# Nanobody design against ATP synthase subunit d

The target is mitochondrial ATP synthase subunit d from Gongylonema pulchrum.

Target sequence: MDKLLPKKTKEELEAIARDNSLAPDKKYVKFHDVFNELDAEIKEKLPLPPMYAGLHDETKTKIRAIFREKTSFDEKQEKLENLYQTLSEEEKKLAPEWGEIRR

Starting nanobody, numbered sequentially along the chain: QVQLQESGGGLVQAGGSLRLSCTYSGQTALIYAMGWFRQAPGKERETVATIRTRSGKTQYADAVKGRFTISRDNAKDTVYLEMNSLKPEDTAVYYCASRSGTPNSPPTDNWGQGTQVTVSS

Modelled complex:
């Protein structure tokens, strides 16, 4: 993982991590913005988060396409939620629950 | 770590209107959905209305379609429920909720304490 990232990118991530003026949620958004600007060749080599490991290959391909986009964090979240809604009931059991607020 | 506070509940006559407000604070950058839910005595809590925070897409329970409107004011960190043509069966405690999540972790839900709405005939 860390061998895949440019030195400048690692330094940016470390600076965000050390910034005590940022709450954890805001740090995550800034981490996303740093990863968002990586070259597509680097993004292709990054592993998907482990929570997607059990999904069908077609679904993983769609998730990778979403991660490659230079869209906002909010836009990517919406696309992942919409993708989740298209999955069969069997595959939904293997995916993160991006659905409705649990009542 | 999201704090939600409802307000605007009260007693109203059938056919009347109320506007509920929910202010949210804390770690709000990861919120992607918010909603209103209600629970009448002896019943399970049910969905009333939801809104996706970025697109503004809304969904409503059949029982409230055409009478209730959910909306969000990003500048005030507030979600509203405008309730019109109120009926006695709308009597319940109304709760605001939010859902936060990231592409790398399961989502989490946060709930307010609730506000009472009572509709008299």
């Amino acid at each position: 993982m860390d061998k895949l990232l440019p030195k400048k990118t690692k330094e940016e991530l470390e600076a965000i991590a050390r910034d005590n003026s940022l709450a954890p949620d805001k740090k995550y958004v800034k981490f996303h913005d740093v990863f968002n600007e990586l070259d597509a060749e680097i993004k292709e080599k990054l592993p998907l988060p482990p929570m997607y490991a059990g999904l069908h290959d077609e679904t993983k391909t769609k998730i990778r396409a979403i991660f490659r986009e230079k869209t906002s964090f909010d836009e990517k979240q919406e696309k992942l939620e919409n993708l989740y809604q298209t999955l069969s009931e069997e595959e939904k059991k293997l995916a993160p629950e991006w659905g409705e607020i649990r009542r | 770590q999201v704090q939600l506070q409802e307000s605007g509940g009260g007693l109203v006559q059938a056919g009347g209107s109320l506007r509920l407000s929910c202010t949210y604070s804390g770690q709000t950058a990861l919120i992607y959905a918010m909603g209103w839910f209600r629970q009448a005595p002896g019943k399970e809590r049910e969905t009333v209305a939801t809104i996706r925070t970025r697109s503004g897409k809304t969904q409503y329970a059949d029982a409230v379609k055409g009478r209730f409107t959910i909306s969000r004011d990003n500048a005030k960190d507030t979600v509203y429920l405008e309730m019109n043509s109120l009926k006695p069966e709308d009597t319940a405690v109304y709760y605001c909720a939010s859902r936060s999540g990231t592409p790398n972790s399961p989502p989490t839900d946060n709930w307010g304490q609730g506000t009472q709405v009572t509709v008299s005939s």

Nothing here is measured in a lab: every structure and every outcome is a computed prediction.

## Step 1: N104Y

The predicted affinity of the N104Y variant comes out ahead of the starting design. In the binder's CDR3, asparagine hydrogen-bonds to target Y28 and rests against P49. Tyrosine gives up that bond, keeps P49 and reaches target H32 and F67, so a broad ring seems to suit this aromatic patch better than a small amide. The variant becomes the reference, the best design so far, on which the next mutations are made.

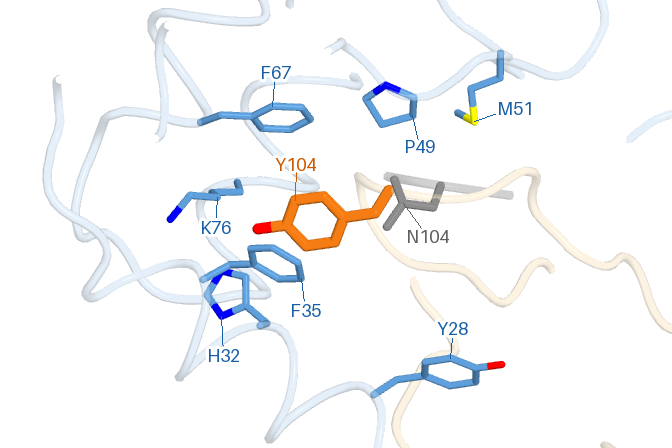
N104Y near target Y28, H32, P49 and F67, with the old side chain in gray, the new one in orange and target residues in blue. Each close-up shows one of several predicted models, with close polar atoms joined by dashes; the text follows the consensus of the predictions, so the two can differ.

## Step 2: Y32I and R52S

If Y32I and R52S are made, the binder is predicted to bind worse. In CDR1, isoleucine keeps the tyrosine's contact with target Q77 but loses E81. In CDR2, serine trades the arginine's salt bridge to target E78 and hydrogen bond to N82 for a hydrogen bond to E81. Thinner coverage of this helix may be the cost, though neither mutation can be singled out. Both are dropped.

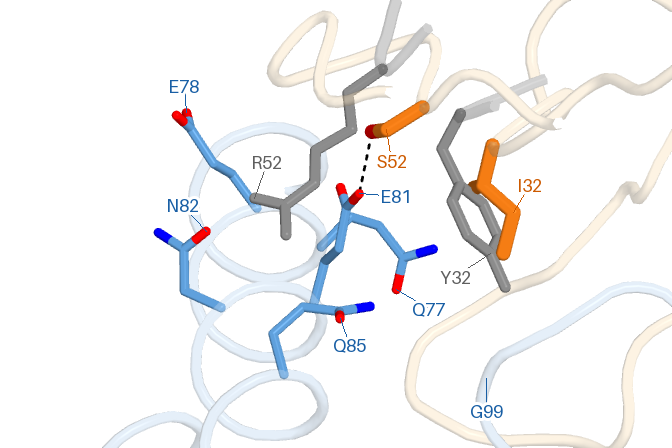
R52S and Y32I beside target Q77, E78, E81 and N82.

## Step 3: S105E

Under S105E, the modelled interaction is strongly disfavoured. The CDR3 serine only grazes target M51, and glutamate does little more with M51 and Y28. Elsewhere, binder A29 loses its hold on target D25, and binder R52 its hydrogen bond to target N82. The local contacts do not explain so large a drop. The reference stays.

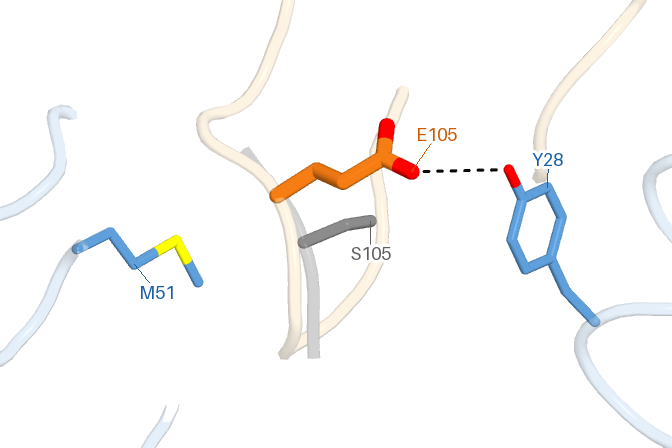
S105E with target Y28 and M51.

## Step 4: L30W

The thing to know about L30W is that it weakens the predicted interaction. Leucine in CDR1 fits against target D25, Y28 and F73. Tryptophan bonds to the D25 backbone and reaches V29 but loses Y28, while binder A29 and R52 lose polar contacts. The large ring probably fits this spot poorly, and leucine stays.

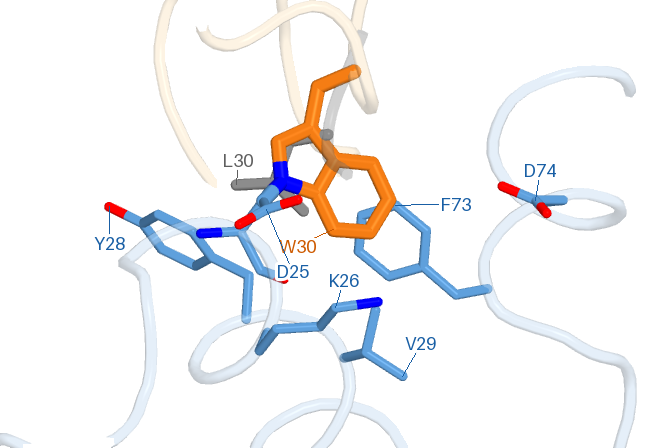
L30W among target D25, Y28, V29 and F73.

## Step 5: Q27Y, A33V and R99W

The computed affinity of the variant with Q27Y, A33V and R99W falls far behind the reference. Before the change, binder Q27 lies against target P24 and D25, and binder A33 skims I101. R99, in CDR3, rests on target I101 and hydrogen-bonds to the backbone of G99 and E100.

The variant cannot be placed reliably on the target, so its contacts are unknown. Tryptophan is unlikely to reproduce the arginine's bonds, but any of the three mutations could be responsible. None is kept.

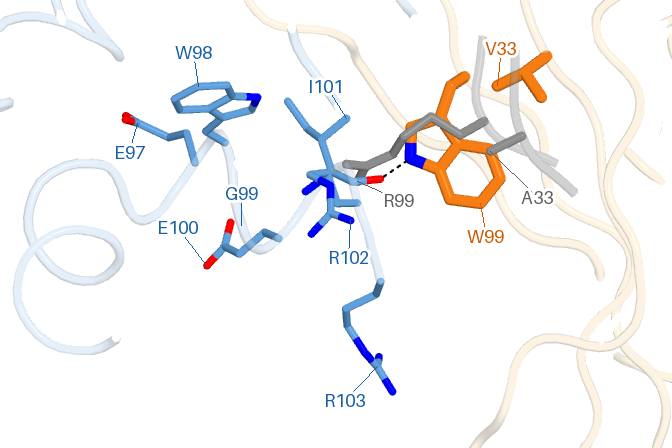
R99W and A33V with the target loop from E97 to R103.

## Step 6: S100R, P103L and S105E

If S100R, P103L and S105E are made together in CDR3, the binder is expected to bind better. Arginine forms a salt bridge with target D25, where serine had no lasting contact. Leucine keeps the proline's contacts with target F67, F73 and Q77 and adds H32 and K76, giving up L80 and a backbone hydrogen bond to Y52. Glutamate now leans on target Y28 and hydrogen-bonds to it.

S105E alone fares badly in step 3, so its partners either outweigh it or change how it sits. All three mutations enter the reference.

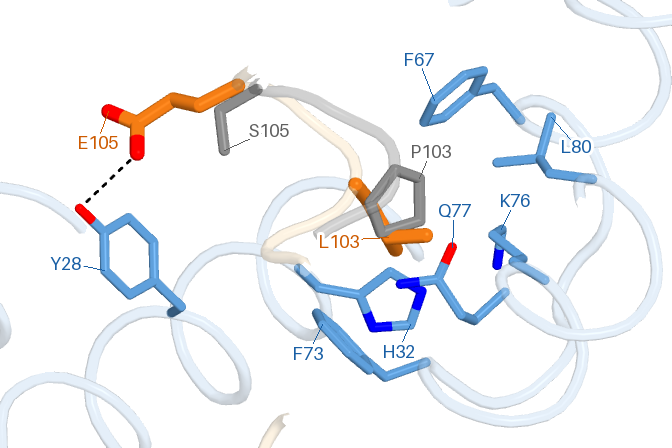
P103L and S105E near target Y28, H32, F67, F73, K76 and Q77.

## Step 7: L30N and D109S

Under L30N and D109S, the predicted interaction is disfavoured. Asparagine still touches target D25 and F73 but loses Y28 and the backbone hydrogen bond to D25. In CDR3, aspartate sits against target I101 and bonds to the R102 backbone, whereas serine hardly reaches either. Two separate patches lose contact, and either could account for the result. Neither mutation is kept.

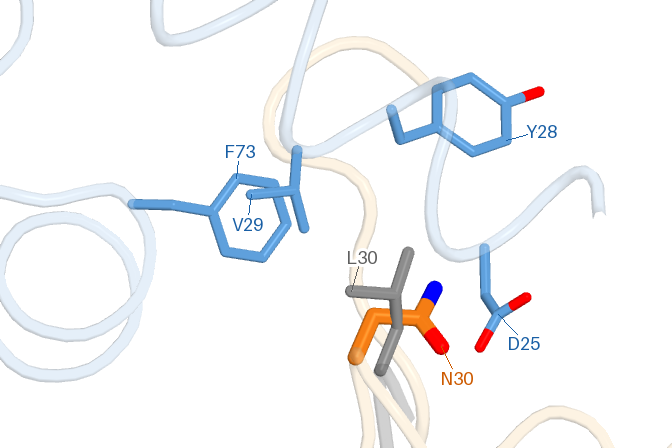
L30N beside target D25, Y28 and F73.

## Step 8: L30I

L30I leaves the modelled interaction about where it is. Isoleucine covers the same target residues as leucine, D25, Y28 and F73, but lacks the backbone hydrogen bond to D25. This suggests that a medium-sized hydrophobic side chain matters more here than that bond. The reference keeps leucine.

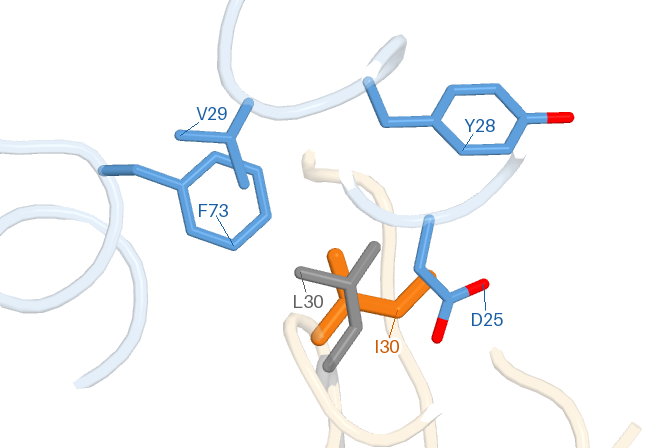
L30I against target D25, Y28 and F73.

## Step 9: R52L

The predicted affinity of the R52L variant comes out about even with the reference. Leucine still lies against target E81, but the arginine's salt bridges to E78 and E81 and its hydrogen bond to N82 are gone. Binder Q59 gains a hydrogen bond to target Q85, which may compensate. The bridges may also be worth little, as is common where water competes for the charges. Arginine stays.

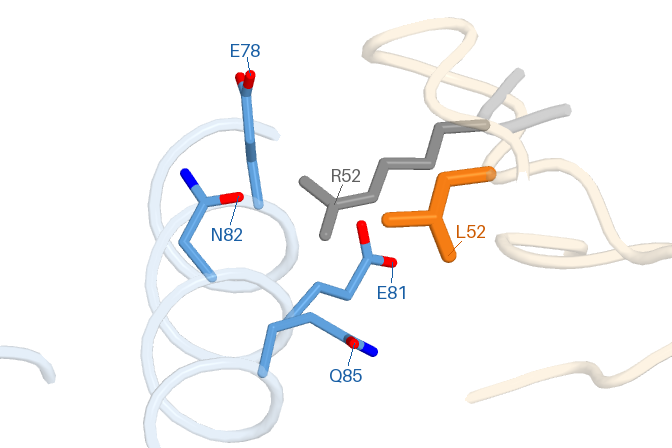
R52L facing target E78, E81, N82 and Q85.

## Step 10: Y32N, R52K and Y104S

If Y32N, R52K and Y104S are made, the binder is predicted to bind less well. Asparagine only brushes target Q77 and E81, where tyrosine lay against both. Lysine retains the arginine's charge but none of its salt bridges. Serine at 104 touches target P49 and leaves H32 and F67.

Since step 9 removes those bridges at no clear cost, the two lost rings are the likelier cause, though this step cannot separate them. The reference is unchanged.

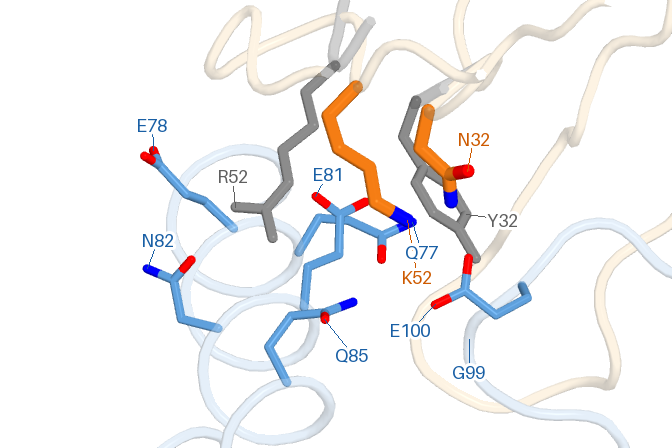
R52K and Y32N near target Q77, E78, E81 and Q85.

## Step 11: T28S, L30S and Q59M

Under T28S, L30S and Q59M, the computed interaction is heavily disfavoured. Binder position 28 has only a glancing contact with target D25 before and after, and position 59 in CDR2 loses a faint one with Q85. Serine at 30 keeps the backbone hydrogen bond to D25 but sheds all of the leucine's packing against D25, Y28 and F73. That is the most plausible cause, although it is not tested alone. All three are discarded.

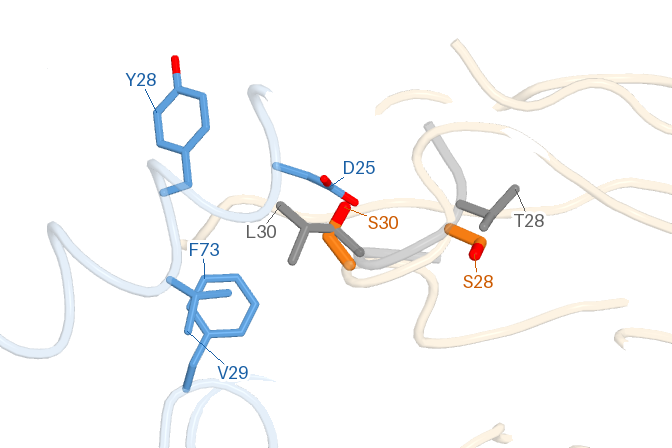
L30S and T28S with target D25, Y28 and F73.

## Step 12: A29L and A33K

The thing to know about the CDR1 pair A29L and A33K is that it strengthens the predicted interaction. Leucine loses the alanine's backbone hydrogen bond to target D25 but lies across both D25 and K26. At 33, alanine scarcely reaches target I101, while lysine runs along I101 and E81 and forms a salt bridge with E81. Binder R52 loses its own bridge to that glutamate, and binder Y32 its contact with it.

Lysine appears well suited to spanning a hydrophobic residue and an acid, though the credit belongs to the pair. Both mutations join the reference.

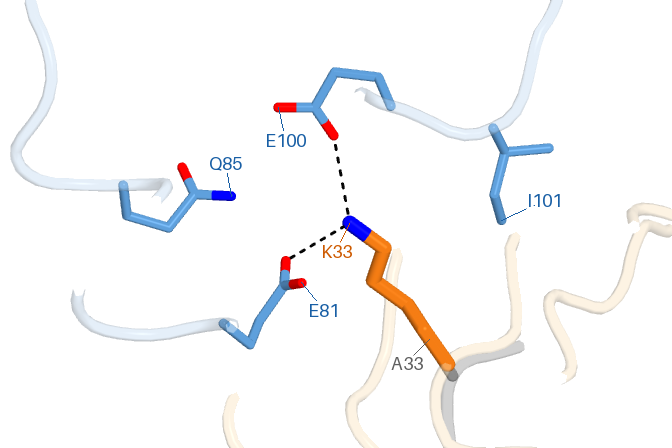
A33K with target E81, Q85, E100 and I101.

## Step 13: L103V

The modelled affinity of the L103V variant comes out behind the reference. Valine keeps target F67, F73 and Q77, and picks up L80 and a backbone hydrogen bond to Y52. It no longer touches H32 or K76, which suggests that the shorter side chain fills this pocket less well. Leucine stays.

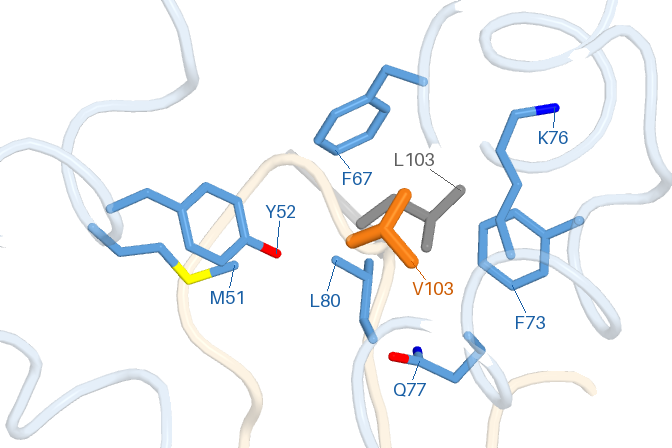
L103V among target Y52, F67, F73, K76, Q77 and L80.

## Step 14: M34V and T102F

If M34V and T102F are made, the binder is expected to bind about equally well. Position 34 in CDR1 is only marginally in touch with target I101 either way. In CDR3, phenylalanine rests on target Y28 just as threonine does, while binder L103 loses target F67. The added ring finds no new partner, and the pair is not carried forward.

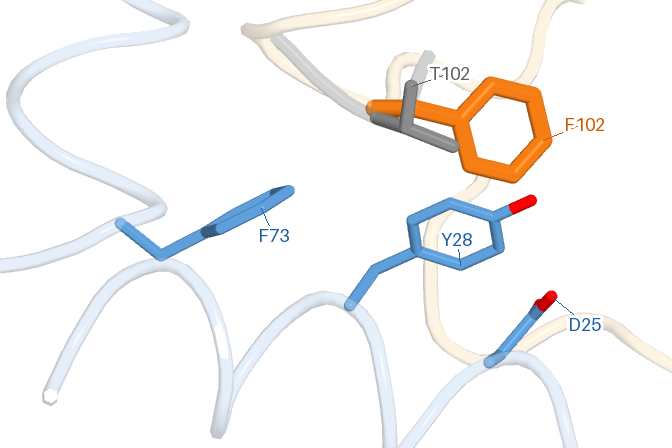
T102F near target D25, Y28 and F73.

## Step 15: Y104W

Under Y104W, the predicted interaction is essentially unaffected. Tryptophan leaves target H32 and F67 for the proline-rich stretch of P47, L48, P49 and P50. Aromatic rings pack well against prolines, so it seems to exchange one useful surface for another. The reference keeps tyrosine.

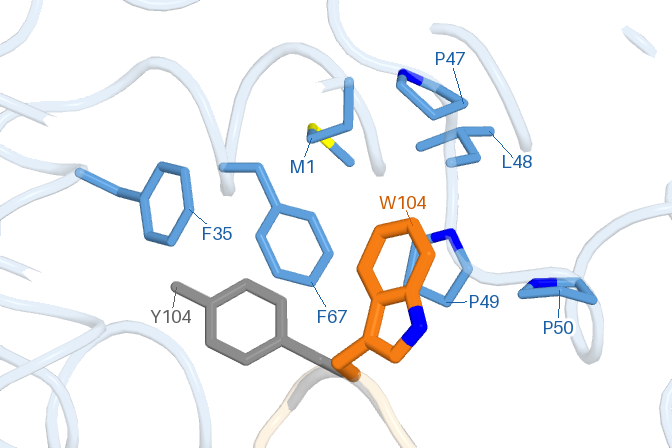
Y104W with target P47, L48, P49, P50 and F67.

## Step 16: K33Y

K33Y weakens the computed interaction. Tyrosine lies against target E100 and I101 and hydrogen-bonds to the I101 backbone, but gives up the lysine's packing and salt bridge with E81. Binder R52 also loses its contacts with target E78, E81 and N82. With both residues off the acidic helix, the new loop contacts apparently cannot make up the difference. Lysine stays.

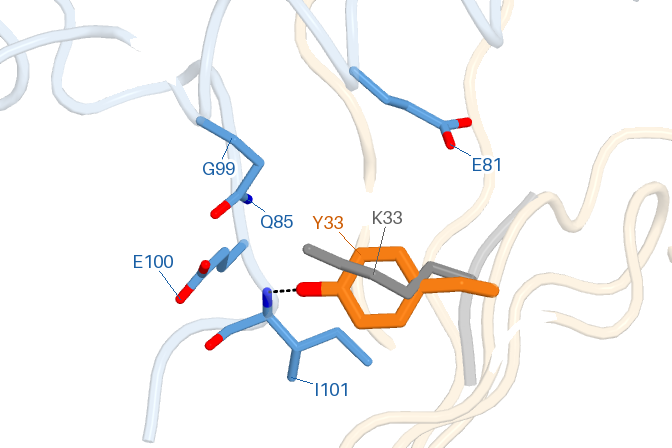
K33Y with target E81, E100 and I101.

## Step 17: L103P

The predicted affinity of the L103P variant, which restores the starting residue, falls behind the reference. Like valine, proline gains target L80 and the backbone hydrogen bond to Y52 while losing H32 and K76. This reversal isolates one mutation from step 6 and indicates that leucine contributes in its own right. It is retained.

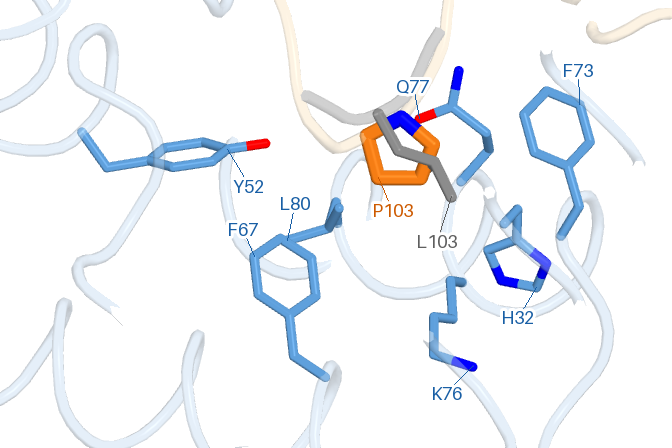
L103P among target H32, Y52, F67, F73, K76 and L80.

## Step 18: L103Y

If L103Y is made, the binder is predicted to bind worse. Tyrosine keeps target F67, F73, K76 and Q77, adds L80 and the backbone bond to Y52, and hydrogen-bonds to H32 instead of packing against it.

These plentiful contacts do not readily explain the drop. Valine, proline and tyrosine all lose the H32 packing and part binder P107 from target M51, so leucine may seat the loop differently. The reference is unchanged.

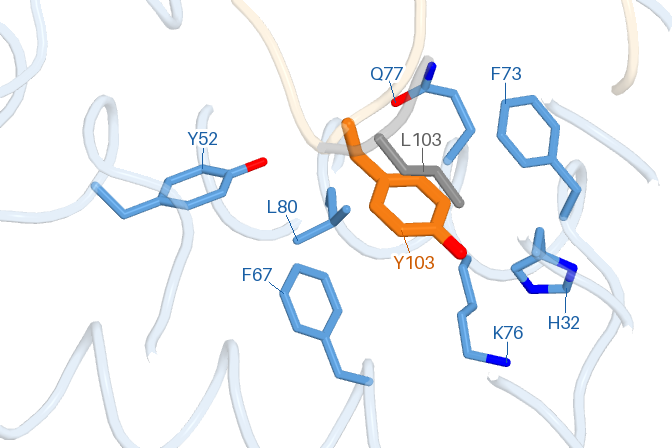
L103Y among target H32, Y52, F67, F73, K76, Q77 and L80.

## The resulting design

The best design is the reference from step 12, carrying A29L, A33K, S100R, P103L, N104Y and S105E. It is predicted to bind far better than the starting nanobody, and its interface is modelled with confidence.

Final sequence: QVQLQESGGGLVQAGGSLRLSCTYSGQTLLIYKMGWFRQAPGKERETVATIRTRSGKTQYADAVKGRFTISRDNAKDTVYLEMNSLKPEDTAVYYCASRRGTLYEPPTDNWGQGTQVTVSS

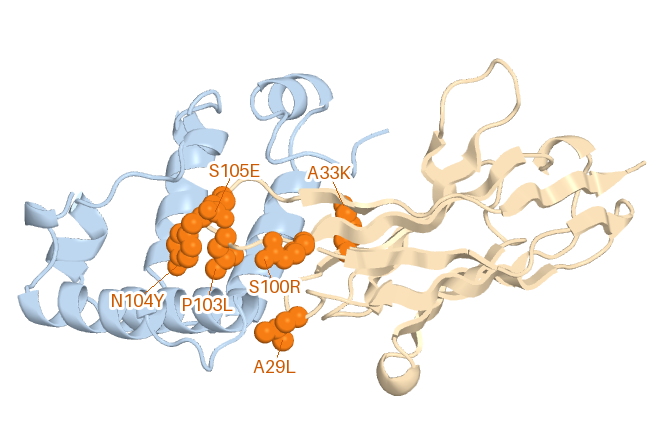
The final complex, with the target in pale blue, the binder in pale orange and the side chains that differ from the start as orange spheres.

## What this target wants from a binder

The predictions favour well-fitted hydrophobic side chains on the target surface formed by Y28, H32, F67 and F73. Binder position 103 prefers leucine to valine, proline or tyrosine, and 104 takes a large aromatic, either tyrosine or tryptophan. Position 30 suits leucine or isoleucine, and every variant there that loses target Y28 fares worse.

Around this surface, the favoured design meets acids with positive charges. Binder K33 pairs with target E81, and binder R100 with target D25, beside L29, although R100 and L29 are only tested in combination. The charge at binder 52 appears dispensable, at least before K33 is added. Binder F37, R99, D109 and W111 hold the target loop around I101, and are sensible to keep even though none is mutated alone.

The predictions argue against bulky or small polar residues at binder position 30, tyrosine in place of K33, and S105E without its accompanying CDR3 mutations. Both variants that remove the ring of binder Y32 also fall behind, each with other mutations present. Extra hydrogen bonds are a poor guide on this target, where the predictions more often follow the fit of the side chain.